A leucine on a helix of eL18, a protein of the archaeal large ribosomal subunit, offers a greasy foothold among mostly polar and charged neighbours. This is the site for a ranked series of variants of a 63-residue helical minibinder. Every structure and binding outcome here is a prediction, with no measurement behind it.

The target sequence: MKKLRKTNATLLQLIETMRSKGYSEGVPLWVALSKRLSKPSRRMSEVNISTLNRYASENEIAVVPGKVLGSGELDHKVTVAAFKFTESARRKIEENGKALTLNELMEQNPTGSNVRIIGG

The starting binder: HPLNEEEKEEMLMWLAFIGLIAYRQGMSEEEAVRFFRRNARRKGYGEELIQEHEEILREAISQ

In silico complex, binder last:
């Protein structure tokens, strides 16, 4: 109960930050992501490692507007940003790639270039 | 068509987000909460669901 309230509060702040940054920096991607995140955390998209393996390439940054789950294996390195990762998903990604929070994505890639949205 | 439970919760999260924006733009916390609650009541949501999302809004303001 208390954890879900705090998670949803964090989500509201993230949505505000992404939307604000998208408009102020002229990056439509942040606005689009903020819109996809506008739902309670329990209703977020869930994307498995196997889905990332299928659709995310080494040459781009994958962004998941939701949670990354640990089912499946990666056969190449991926850089992935998401709202949440399970512990197993983060571990599998970090073996050769990088797992980012959405705030880290915006800080490290302020133009939003070379980003693909994966998951609904 | 009436919203299902999932759609109601999404709308309440959106109303809470609007409340957070109002706070960031100069409303006090209590003004933002009253604004959120009025909008939610106008749309016909029950008090329990409104209270849950008010708590989310207050937490977001305090973070």
């Amino acid at each position: 109960m208390k954890k879900l309230r705090k998670t949803n509060a964090t989500l509201l702040q993230l949505i505000e930050t992404m939307r604000s940054k998208g408009y102020s920096e002229g990056v439509p991607l942040w606005v689009a992501l903020s819109k996809r995140l506008s739902k309670p955390s329990r209703r977020m998209s869930e994307v498995n490692i196997s889905t990332l393996n299928r659709y995310a390439s080494e040459n781009e940054i994958a962004v998941v507007p939701g949670k990354v789950l640990g089912s499946g294996e990666l056969d190449h390195k991926v850089t992935v940003a998401a709202f949440k990762f399970t512990e197993s998903a983060r571990r599998k990604i970090e073996e050769n790639g990088k797992a980012l929070t959405l705030n880290e994505l915006m800080e490290q890639n302020p133009t939003g270039s070379n980003v693909r949205i994966i998951g609904g | 068509h009436p919203l299902n439970e999932e759609e109601k919760e999404e709308m309440l999260m959106w109303l809470a987000f609007i409340g957070l924006i109002a706070y960031r733009q100069g409303m006090s916390e209590e003004e933002a909460v009253r604004f959120f609650r009025r909008n939610a009541r106008r749309k016909g949501y029950g008090e329990e669901l409104i209270q849950e999302h008010e708590e989310i809004l207050r937490e977001a303001i305090s973070q």

That leucine is the target's L12. At the start, it meets M13 and L20 from the binder's first helix and I56 and A60 from its third. Farther along, the binder's E6, E9 and E10 form salt bridges with the target's R42 or R43. Each trial makes one or more swaps in the incumbent, the best design so far.

What does I21H do on the binder's first helix? It is expected to help, and is carried forward. The isoleucine only grazes the target's E16, whereas histidine hydrogen-bonds to it, plausibly a better match for a carboxylate. The binder's R24 also gains a salt bridge to E16, and its A16 reaches the target's L12.

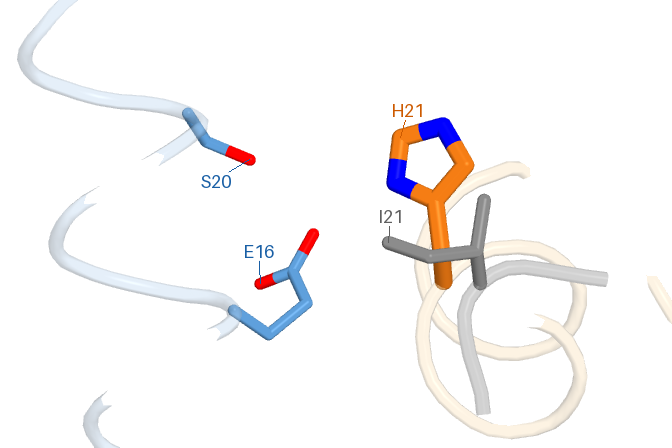
I21H beside the target's E16 and S20, with the old side chain gray, the new one orange and target residues blue. Here and below, any dashes link polar atoms that lie close in one sampled model; the discussion ignores those that don't recur across predictions.

How do E9D, M13S and F17Y fare together? By the model, this variant is far less likely to bind. In the incumbent, these first-helix positions bridge to the target's R42, touch N8 and P40, and lie against I15, E16 and R19, respectively. Shortening the first two side chains may cost reach, but the variant has no reliable placement and no swap can be singled out.

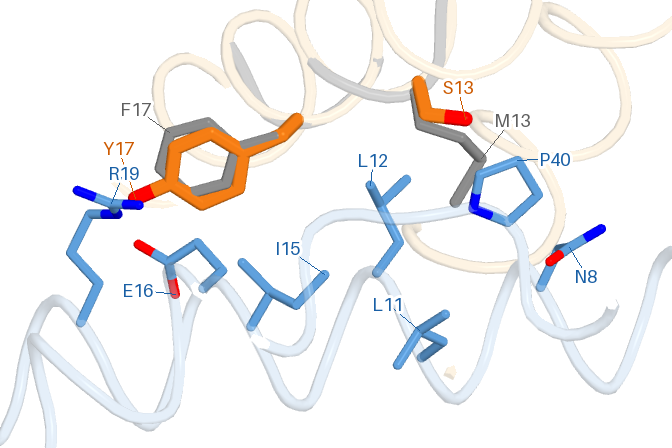
F17Y and M13S laid onto the earlier pose, with target residues including N8, I15, E16, R19 and P40.

What about E6Q, E9Q and E10I, early in the first helix? The modelled interaction gets much weaker. The original glutamates pair with the target's R42 and R43, and without them the binder finds no convincing position. The arginines probably need some negative charge opposite them.

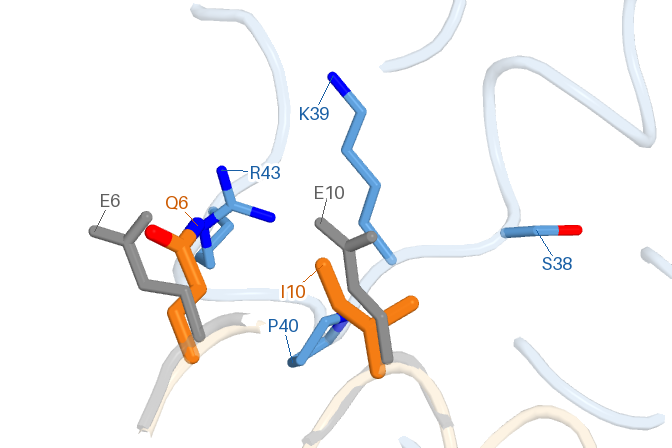
E10I and E6Q overlaid on the earlier pose, near the target's S38, K39, P40 and R43.

What happens with E9D, L20H and A60Y? They are expected to hurt badly. The incumbent's E9 pairs with the target's R42, while its L20 and A60 flank the target's L12 from different helices. A polar ring and a bulky one could spoil that fit, though the new geometry is too uncertain to tell.

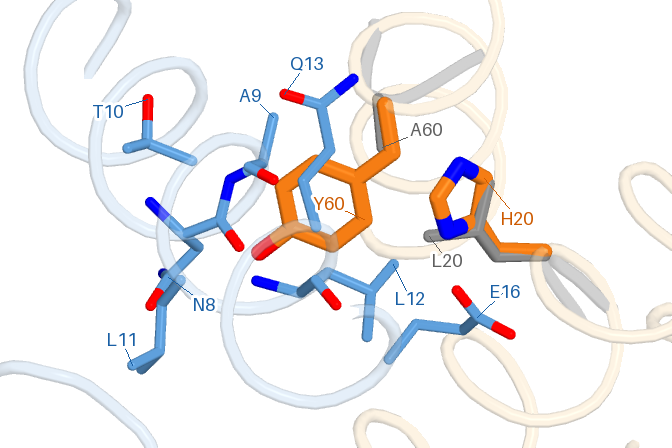
A60Y and L20H on the earlier pose, with target residues including A9, L12, Q13 and E16.

And A60M alone, on the third helix? Predicted binding becomes far less likely. The alanine nestles against the target's A9 and L12, with a backbone hydrogen bond to Q13. Methionine yields no dependable pose, suggesting that this close approach leaves little spare room.

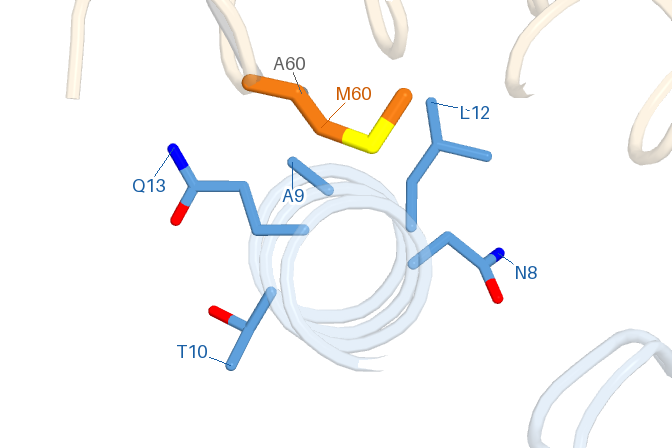
A60M laid onto the earlier pose, among the target's N8, A9, T10, L12 and Q13.

How does I18D fare on the first helix? The modelled interaction weakens sharply, and the binder's placement becomes uncertain. Its I18 has no consistent target contact in this incumbent, so the contacts do not explain the loss.

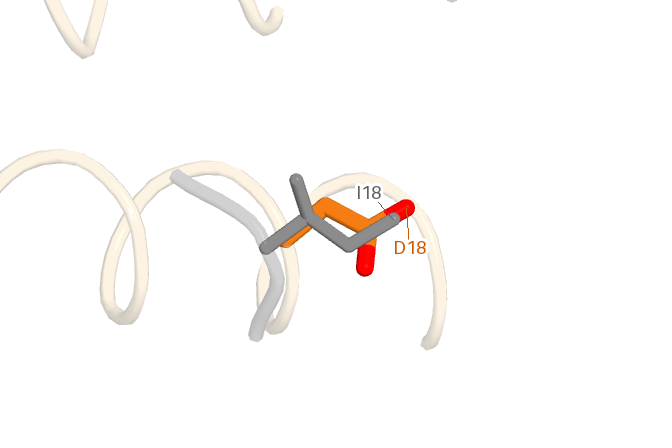
I18D, with no target residue close enough to be drawn.

What comes of A16I, on the same helix? It is expected to do substantial harm. The binder's A16 rests against the target's L12, and with isoleucine no clear arrangement emerges. Both side chains are nonpolar, so the likely trouble is branched bulk in a tight space.

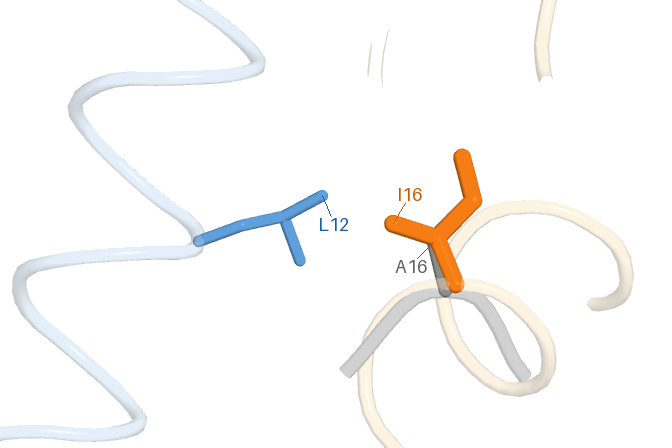
A16I next to the target's L12.

What does the neighbouring swap F17A do? The design is far more likely to bind, by the model, and becomes the incumbent. Phenylalanine touches the target's I15, E16 and R19, and alanine keeps I15 and E16. The binder's E10 and M13 now reach the target's S38, while its I56 leaves the target's R5 and A9. Removing the ring may let the helix settle more comfortably.

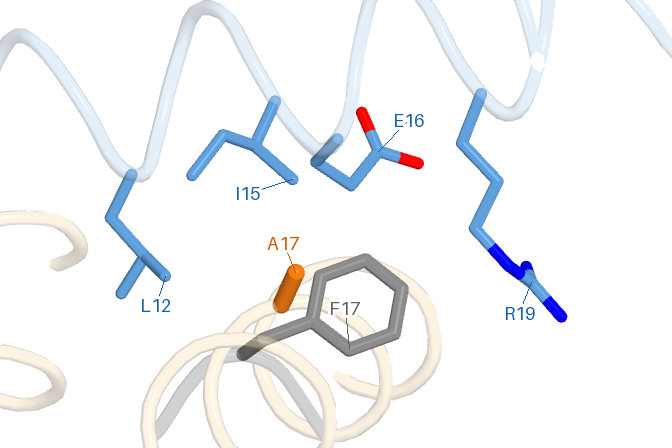
F17A with the target's L12, I15, E16 and R19.

What is the effect of L57K on the third helix? The computed interaction is much weaker. The binder's leucine lies against the target's L12, but the lysine variant cannot be placed with confidence. Burying a charge in that nonpolar contact is probably costly.

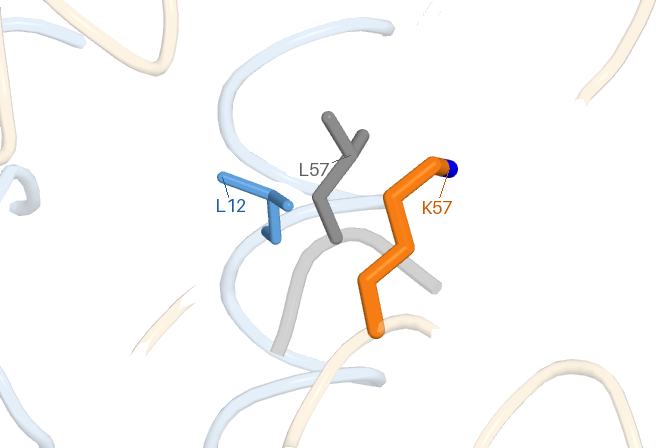
L57K overlaid on the earlier pose, beside the target's L12.

How about E6D, near the start of the first helix? The modelled interaction gets stronger, and the swap stays. In the incumbent, E6 touches the target's R43 without a salt bridge. Aspartate bridges to both R42 and R43 and also meets P40, so the shorter side chain seems to position the same charge better.

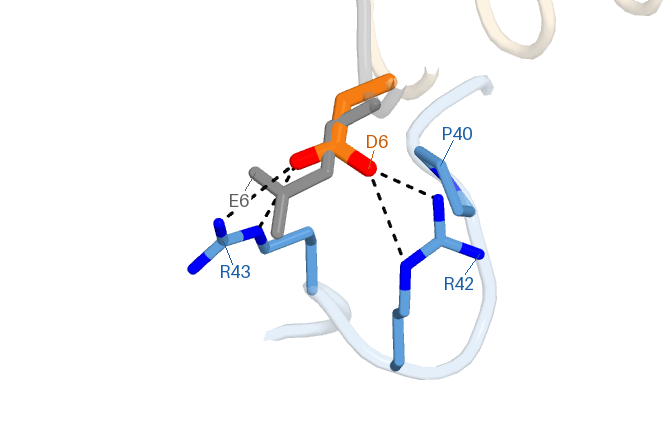
E6D with the target's P40, R42 and R43.

What follows from R24K, farther along that helix? Predicted binding is about the same, so the incumbent keeps arginine. Lysine trades a hydrogen bond to the target's T17 for one to Q13 and preserves the salt bridge to E16. Either positive side chain appears to serve.

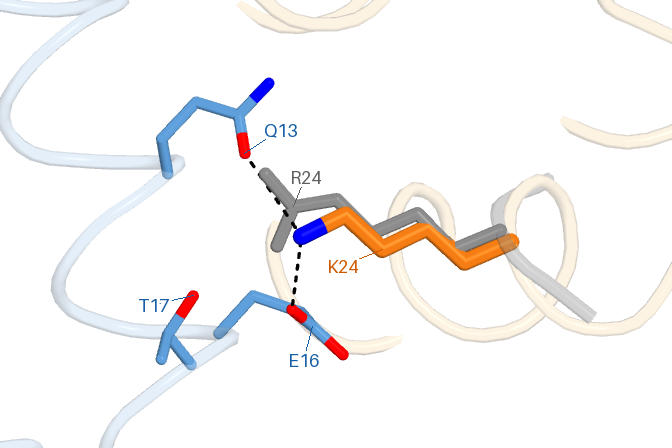
R24K near the target's Q13, E16 and T17.

And H21S, a turn away? The modelled interaction holds roughly steady, and histidine remains. By now it hydrogen-bonds to the target's E16 and S20. Serine keeps only the bond to E16, which suggests that the one to S20 is dispensable.

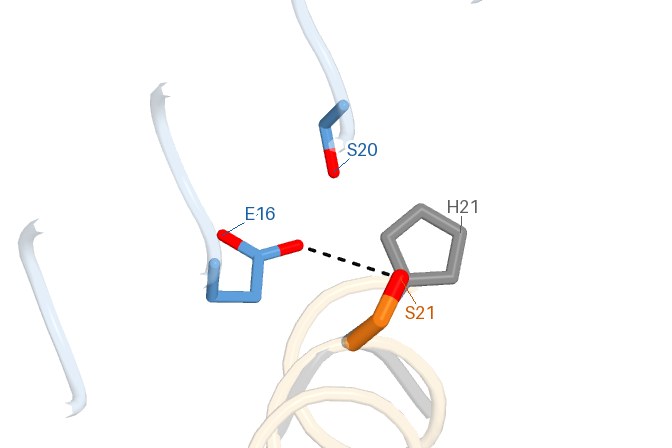
H21S beside the target's E16 and S20.

What do M13S, A16D and I18Y do to the first helix's prospects? The model makes binding far less likely. The incumbent's M13 and A16 both touch the target's L12, and its I18 now reaches the target's R19. With no trustworthy pose for the variant, blame is hard to assign, but trimming methionine and putting an acid beside leucine could both undermine nonpolar packing.

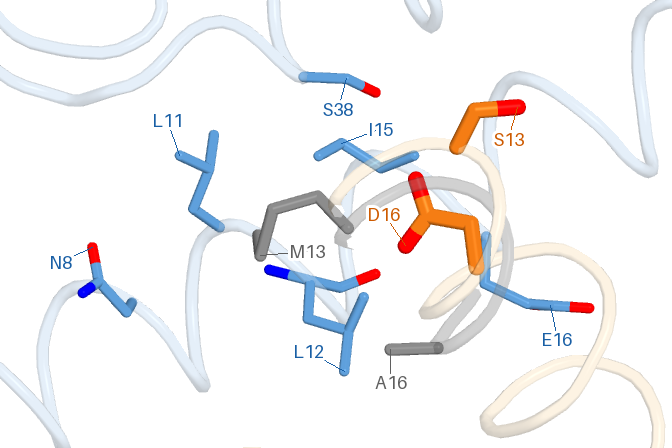
M13S and A16D on the earlier pose, with target residues including L12, I15, E16 and S38.

How do I18K, L20K and A60T work out? Together they are expected to hurt greatly. On the first helix, K18 brings a positive charge close to the target's R19, and K20 hydrogen-bonds to the target's Q13 but loses leucine's contact with L12. On the third, T60 still touches the target's A9 and L12, but bonds to the backbone of A9 instead of to Q13. Repulsion and lost packing are plausible causes, though neither is isolated.

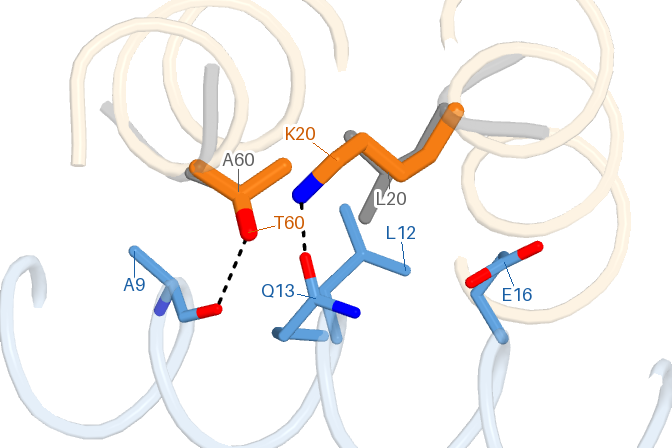
A60T and L20K with the target's A9, L12, Q13 and E16.

What happens when I18D comes with R34E and Y45M? This design is more likely to bind, by the model, and all three swaps are kept. The binder's D18 turns a simple contact with the target's R19 into a salt bridge, and its W14 gains a backbone hydrogen bond to that arginine. Binder positions 34, on the second helix, and 45, in a loop, have no lasting target contact before or after.

I18D alone was strongly disfavored earlier, when position 18 had no steady partner. The intervening F17A may have brought the target's R19 within reach, but the accompanying swaps could also matter.

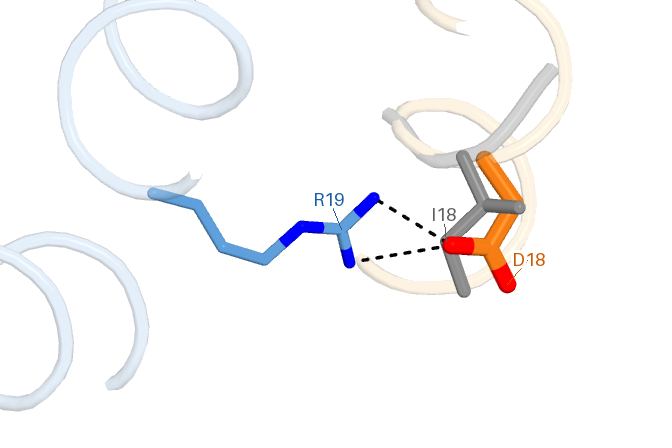
I18D beside the target's R19.

What does D18S do at that first-helix position? It is expected to make little difference, and aspartate stays. Serine replaces the salt bridge to the target's R19 with a hydrogen bond, so a neutral polar partner seems sufficient.

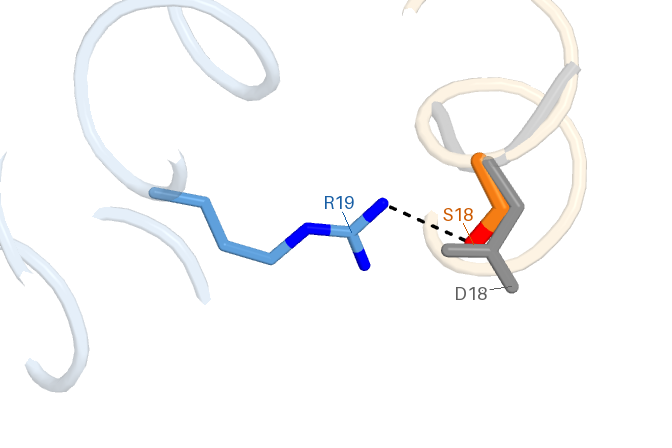
D18S beside the target's R19.

The best design overall carries E6D, F17A, I18D, I21H, R34E and Y45M. By the model, it is far more likely to bind than the start, and its interface is predicted with confidence.

Its sequence: HPLNEDEKEEMLMWLAADGLHAYRQGMSEEEAVEFFRRNARRKGMGEELIQEHEEILREAISQ

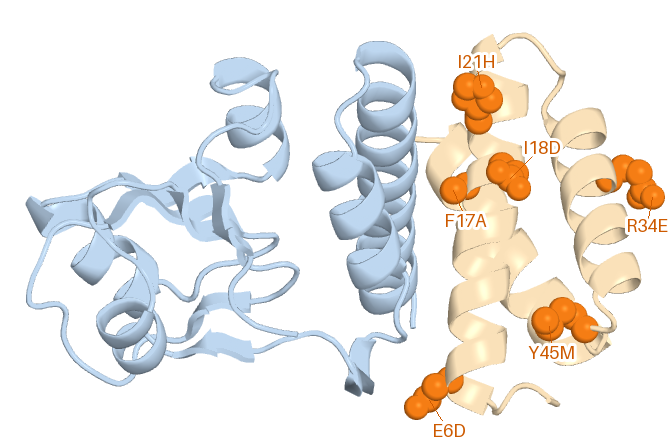
The final complex, with the target pale blue, the binder pale orange and side chains that differ from the start as orange spheres.

The predictions favor a snug, nonpolar surround for the target's L12, supplied by the binder's M13, A16, L20, I56, L57 and A60. Single swaps argue against extra bulk at binder positions 16 and 60 and against lysine at 57, while the evidence for M13 and L20 comes only from contacts and combined swaps. At position 17, alanine is strongly preferred to phenylalanine.

Around that centre, the predictions favor complementary polar groups. The target's R42 and R43 suit acids at binder positions 6 and 9, with aspartate preferred at 6. The target's E16 suits a hydrogen-bonding side chain at binder position 21 and arginine or lysine at 24. Its R19 accepts aspartate or serine at binder position 18, provided that position can reach it. The things to avoid appear to be stripping away the acidic patch, facing R19 with a positive charge, and bringing charge or excess bulk up against L12.